Review of minibinder mutations against a Fusobacteriaceae phage tail assembly protein

The site on this phage tail assembly protein posed a problem of mixed chemistry. Nonpolar side chains lay among charged ones across strands, helices and loops, so an 87-residue minibinder had to accommodate both on one face. All structures and binding outcomes here were predicted by computer, not measured.

Target sequence: MKETNETEDKNIEEKAETQPKNIKPKIELKEDKVIVTLGGPITFNGEKIGKIELDFNSITGAEICEAESESLGKFFTPLPDVNYSTAYQAAIAAKASGIPFEAILELKSKDFRVITECTKGFLLG

Starting binder sequence: EESFDEFFEELMREQFPPKRYRPGLKQLRKEFPEEFSDEFPDDEDFDEALDELDEDDLMALFARFLVRLARLRRRYRREARRERRRQ

Predicted starting complex, target first:
């Protein structure tokens, strides 16, 4: 009775080991730019996105204002400090990379977290 | 003497795959303790806290502090240039 389940346990373990590789994002820092290789590449408007290059030094005051407006217009969150808003962090990352805000929002959670954490480091650091 | 730029570039040359985040953060803590003191005031607790974090949390923490250290590298380069002009 209990011995018949041993084969299924092996199959379960093999399926777990043969599941898609645990693909995590990779982070490189070259000069003043942060390069994130996505663990889950996406396609946005027919364009494939597998790497995001964040150039925080390129961001203008107009882009900061636009990022704040875009994030608040899409996600109503009454935060006392917008620098802690992940939506704002994502909108700033969109300006730093030239990738549309909507495309950043389609990133898988691990990739999105890395992108917003890099941006948070820029904003607060 | 070892300059901050040489140290930072050597650290970044190894590329930071996920399994390197924990030793990289420990090394950064040793070299720049002031950058970690607000979150980790006790050195002995830092290593223990890192060992308890999962890889996703380690990656997020590494990403946040790596960007902060890149800003320090720029400030260091500017200050070194200003001192050369005074001499």
């Amino acid at each position: 009775m209990k011995e018949t389940n041993e084969t299924e346990d092996k199959n379960i373990e093999e399926k777990a080991e043969t599941q898609p590789k645990n693909i995590k994002p990779k982070i490189e820092l070259k000069e003043d730019k942060v390069i994130v290789t996505l663990g889950g590449p996406i396609t946005f408007n027919g364009e494939k996105i597998g790497k995001i290059e964040l150039d925080f030094n390129s961001i203008t005051g107009a882009e900061i204002c636009e990022a704040e407006s875009e994030s608040l217009g899409k996600f109503f969150t009454p935060l006392p400090d917008v620098n802690y808003s992940t939506a704002y962090q994502a909108a700033i990352a969109a300006k730093a990379s030239g990738i549309p805000f909507e495309a950043i929002l389609e990133l898988k959670s691990k990739d999105f977290r890395v992108i917003t954490e890099c941006t948070k480091g820029f904003l607060l650091g | 003497e070892e300059s901050f730029d040489e140290f930072f570039e050597e650290l970044m040359r190894e590329q930071f795959p996920p399994k390197r985040y924990r030793p990289g953060l420990k090394q950064l803590r040793k070299e720049f303790p002031e950058e970690f003191s607000d979150e980790f005031p006790d050195d002995e607790d830092f290593d223990e806290a890192l060992d308890e974090l999962d890889e996703d949390d380690l990656m997020a923490l590494f990403a946040r502090f790596l960007v902060r250290l890149a800003r320090l590298r720029r400030r260091y380069r500017r200050e070194a240039r200003r001192e050369r002009r005074r001499q």

Mutant 1. F16→E, D57→E and A60→N were together predicted to impair binding relative to the starting design. Binder loop residue F16 had grazed target I27. In binder helix 5, D57 had formed a salt bridge with target R113, and A60 had rested against target R113 and E117. The mutant could not be placed reliably, leaving the responsible mutation unidentified.

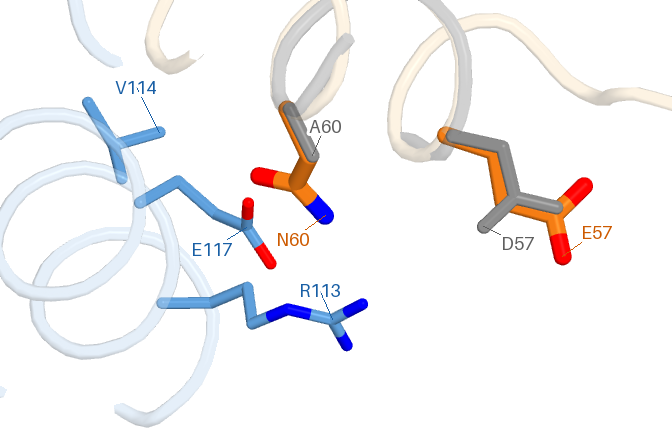
A60→N and D57→E are shown near target R113, V114 and E117, with old side chains gray, new ones orange and target residues blue. In every panel, a dashed line is a polar contact in that particular model; some don't hold up in repeat predictions, and the text doesn't count them.

Mutant 2. The predicted effect of F16→E, M59→E and E83→R was negative. Binder M59 had nestled against target P25 and V114, whereas binder E83 had no lasting contact. No dependable pose emerged, but charges at binder positions 16 and 59 probably suited their nonpolar neighbors poorly.

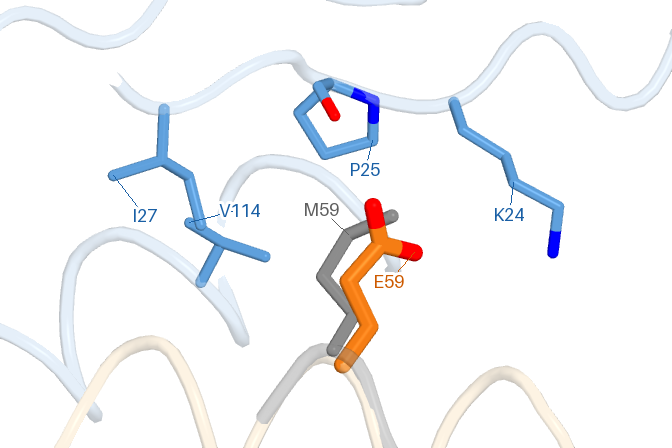
M59→E is shown with target K24, P25, I27 and V114.

Mutant 3. With L66→E alone, predicted binding was reduced. This helix 5 leucine had leaned on L29 in a target strand. The mutant's placement was uncertain, but a carboxylate there would presumably shed water without gaining a polar partner.

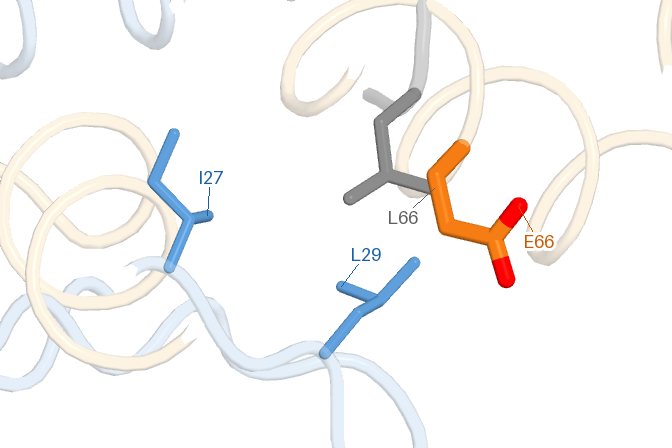
L66→E is overlaid on the earlier design's pose, beside target I27 and L29.

Mutant 4. R68→E was expected to reduce affinity, so the starting design remained the current lead. Binder R68 had only brushed target G125, and the mutant had no clear binding pose. Since G125 ends the modelled target chain, repulsion from its terminal carboxylate was one possible cause.

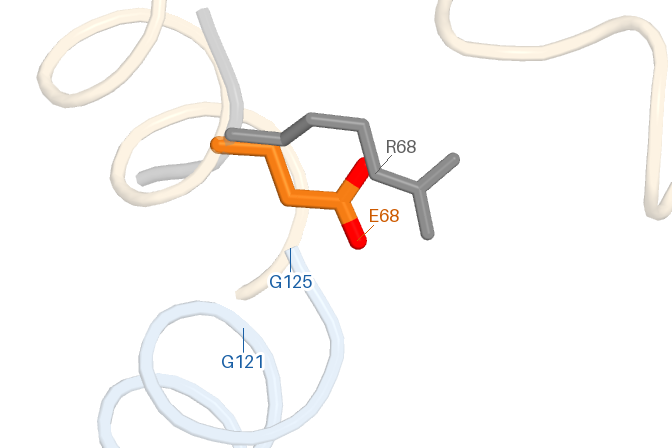
R68→E is shown near target G121 and G125.

Mutant 5. The combination of Q15→L, M59→Q and R64→F was predicted to bind better and became the current lead. Binder Q59 kept methionine's contacts with target P25 and V114, reached target I27 and added a hydrogen bond to the P25 backbone. Binder R64 had paired with target E117 while sitting close to the like charge of target K120. Phenylalanine gave up that salt bridge and lay against target K120, G121 and L124, plausibly exploiting the flat surface that glycine leaves on a helix. Binder position 15 stayed out of steady contact, and binder E55 lost its packing against target K24. No single mutation could be credited.

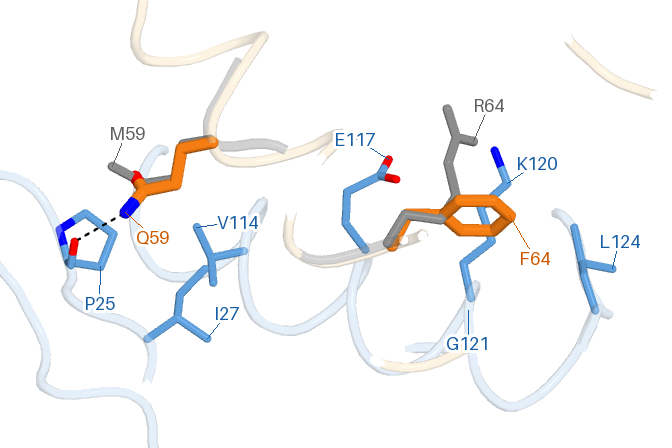
M59→Q and R64→F are shown with target P25, I27, V114, E117, K120, G121 and L124.

Mutant 6. K26→I with R68→K had a positive predicted effect, and both were carried forward. Binder position 26, in helix 2, had no persistent target contact before or after. Binder R68 had by now settled against target G121 and G125, and lysine kept only the latter. These contacts did not explain the gain.

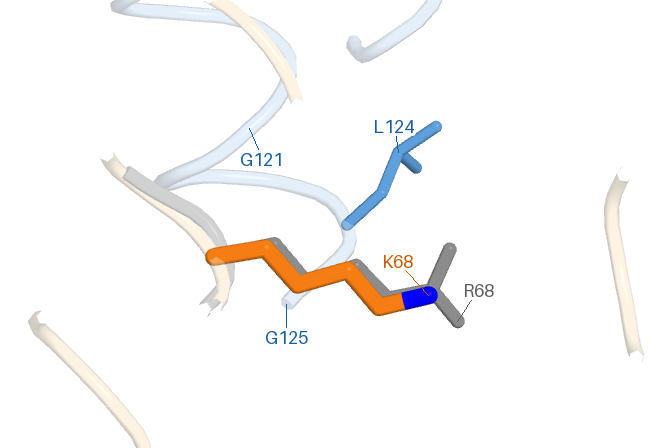
R68→K is shown near target G121, L124 and G125.

Mutant 7. F16→W and A63→Y were predicted to impair binding severely. Binder F16 had rested on target I27, while the small binder A63 sat just within reach of target I27, V114, E117 and C118. Tyrosine may have been too large for that space, although without a reliable pose the tryptophan could not be ruled out.

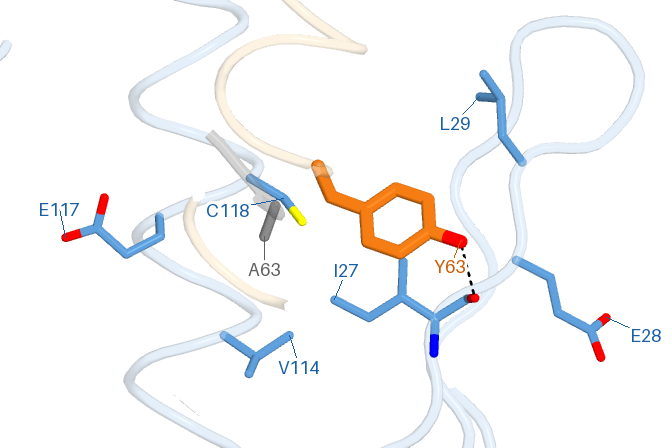
A63→Y is shown with target I27, E28, L29, V114, E117 and C118.

Mutant 8. Predicted binding was greatly reduced by D56→E, F62→G and L66→F. Binder D56 had formed salt bridges with target K24 and K110; glutamate held only K110, while binder E55 picked up K24. Glycine erased the light contact of binder F62 with target I27 and may have destabilized helix 5. Binder F66 spread beyond target L29 onto I27 and E28, and binder R71 stopped packing against target G125. Broader strand coverage evidently did not rescue the combination.

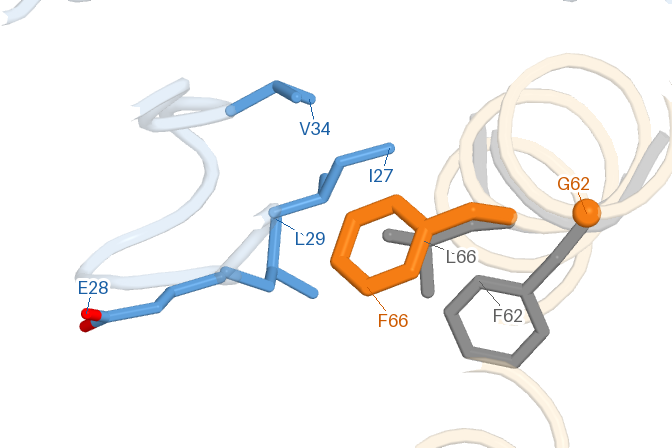
L66→F and F62→G are shown with target I27, E28, L29 and V34.

Mutant 9. The mutant carrying F8→H and K68→G was predicted to bind far worse. Binder F8, in helix 1, had touched target L29, and binder K68 had met target G125. No trustworthy pose resulted. A more polar ring beside leucine, or a flexible glycine within helix 5, could have been responsible.

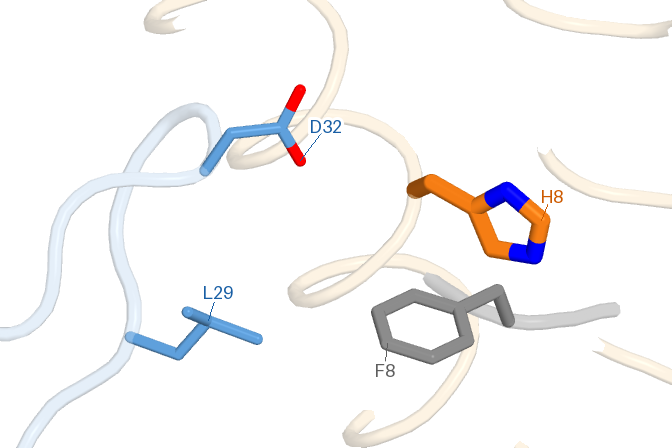
F8→H is overlaid on the earlier design's pose, near target L29 and D32.

Mutant 10. R71→M was expected to enhance affinity and joined the current lead. Arginine had lain against target F122 and G125 and hydrogen-bonded to their backbones. Methionine surrendered those bonds but stayed against F122. This isolated change suggested that a flexible nonpolar side chain beside the aromatic ring was worth more than the polar bonds.

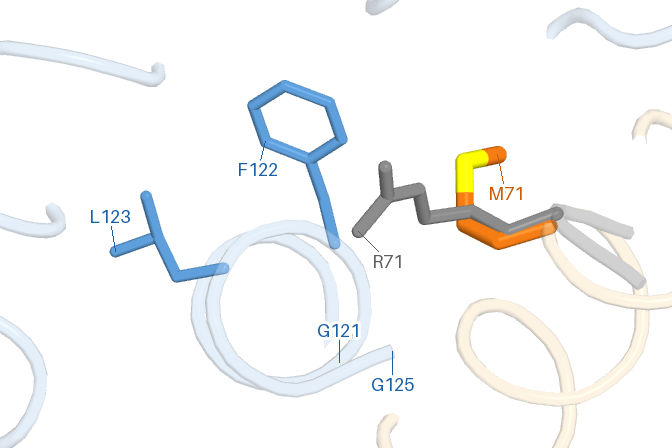
R71→M is shown with target G121, F122, L123 and G125.

Mutant 11. For F64→D, the predicted effect was strongly negative. The binder's ring had covered target E117, K120, G121 and L124. The mutant could not be positioned with confidence, but a short aspartate probably left that surface uncovered and brought a like charge near E117.

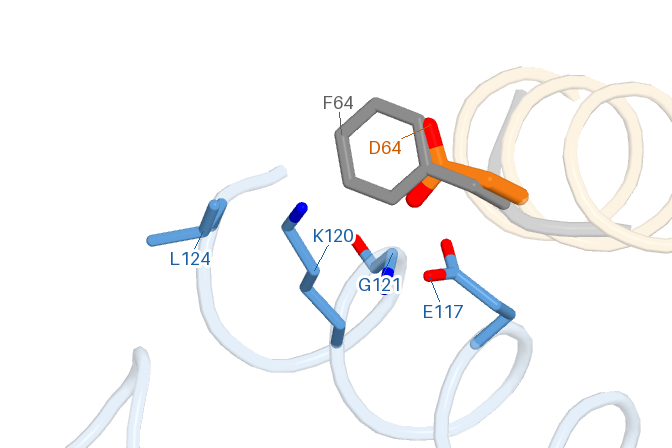
F64→D is shown with target E117, K120, G121 and L124.

Mutant 12. A70→L and R74→Q were predicted to improve binding, and both were kept. Leucine offered a larger nonpolar surface to target L29, which alanine had already touched. Glutamine stayed against target N57 but hydrogen-bonded to target D32, whereas arginine had bonded to N57. Binder F16 gained contact with target L29 as binder F8 and L66 lost it, and binder D56 lost its salt bridge to target K24. Either mutation might have driven the gain.

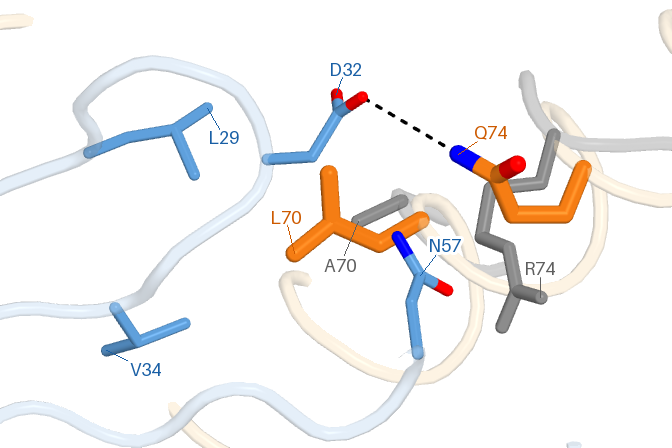
R74→Q and A70→L are shown with target L29, D32, V34 and N57.

Mutant 13. F16→Y, D57→F and R75→S were expected to reduce affinity sharply. Binder Y16 gained hydrogen bonds to the backbone of target I27 and E28 but left L29. Binder F57 only skimmed target R113, forfeiting a salt bridge, and binder S75 dropped a faint contact with target G125. Binder K68 also left G125, binder Q74 traded its bond to target D32 and its packing against target N57 for a bond to N57, and binder D56 regained target K24. Losing the R113 pairing was a plausible cause, though not an isolated one.

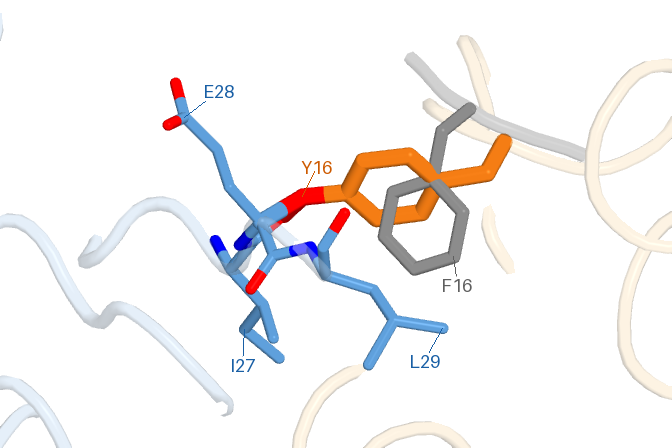
F16→Y is shown beside target I27, E28 and L29.

Mutant 14. With E55→D and F65→Y, the binder was predicted to bind worse. Either acid at binder position 55 merely grazed target K24, and neither ring at binder position 65 engaged the target steadily. Binder D56 even recovered its salt bridge with K24, so the contacts left the decline unexplained.

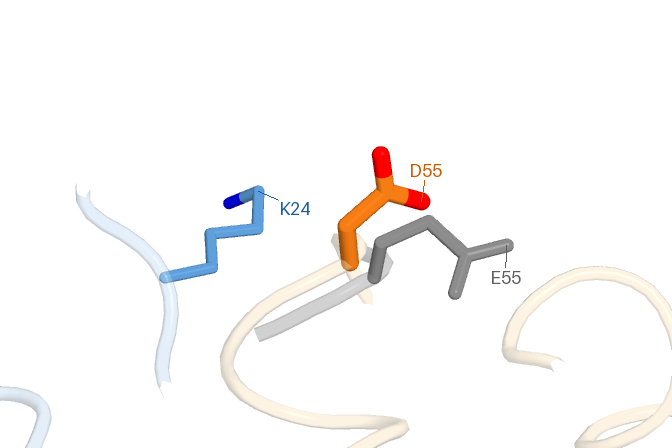
E55→D is shown near target K24.

Mutant 15. A63→N with K68→S had a large negative predicted effect, and no reliable pose was found. Asparagine may have crowded target I27, V114, E117 and C118, which alanine had lightly touched. Serine was probably too short to reach target G125 as lysine had. The two effects could not be separated.

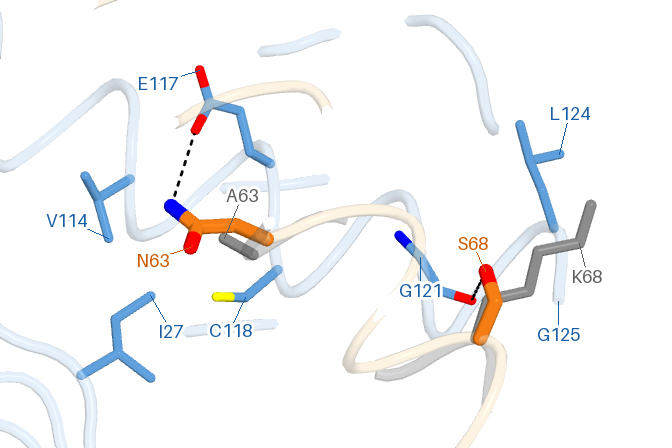
A63→N and K68→S are shown with target I27, V114, E117, C118, G121, L124 and G125.

Mutant 16. G24→I, F65→Y and L72→A left predicted binding reduced. None of these binder positions held a steady target contact before or after, yet the interface shifted. Binder L70 left target L29, and binder Q74 left target D32 and N57, while binder M12, D56 and F62 gained target D32, K24 and I27, respectively. An indirect effect through the binder's own fold seemed possible.

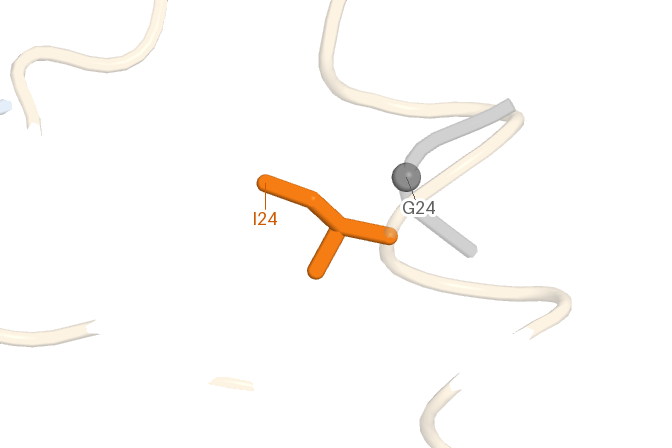
G24→I is shown, with no target residue close enough to draw.

The best design overall was mutant 12, which was predicted to bind far better than the start. It carried Q15→L, K26→I, M59→Q, R64→F, R68→K, A70→L, R71→M and R74→Q.

Final binder sequence: EESFDEFFEELMRELFPPKRYRPGLIQLRKEFPEEFSDEFPDDEDFDEALDELDEDDLQALFAFFLVKLLMLRQRYRREARRERRRQ

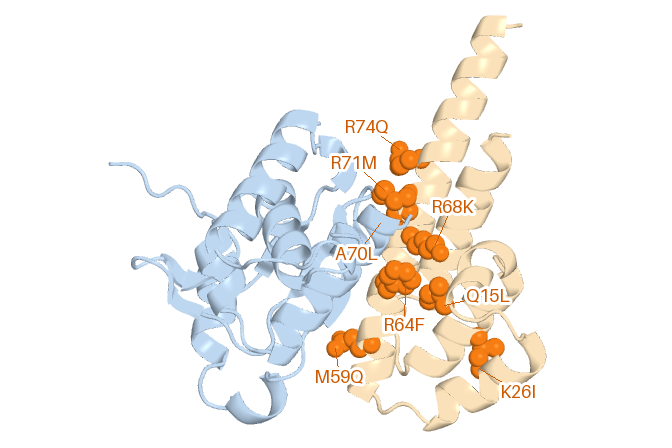
The final complex is shown with the target pale blue, the binder pale orange and side chains that differ from the start as orange spheres.

The predictions favored a largely nonpolar face on binder helix 5: aromatic F64 over target G121 and L124, V67 against target F56, C118, G121 and F122, and M71 beside F122. Nonpolar binder M12, F16 and L70 covered the target strand around L29. Polar partners flanked this face. Binder Q59 bonded to the target P25 backbone, acidic binder D56 and D57 paired with target K110 and R113, and binder R73, Q74 and R77 met target D32.

The predictions disfavored acids at binder positions 64, 66 and 68, each tested alone. Less certainly, since the evidence came from combined mutations, they favored keeping binder position 63 small, 16 a phenylalanine, 57 an aspartate and 68 basic, and avoiding glycine in helix 5.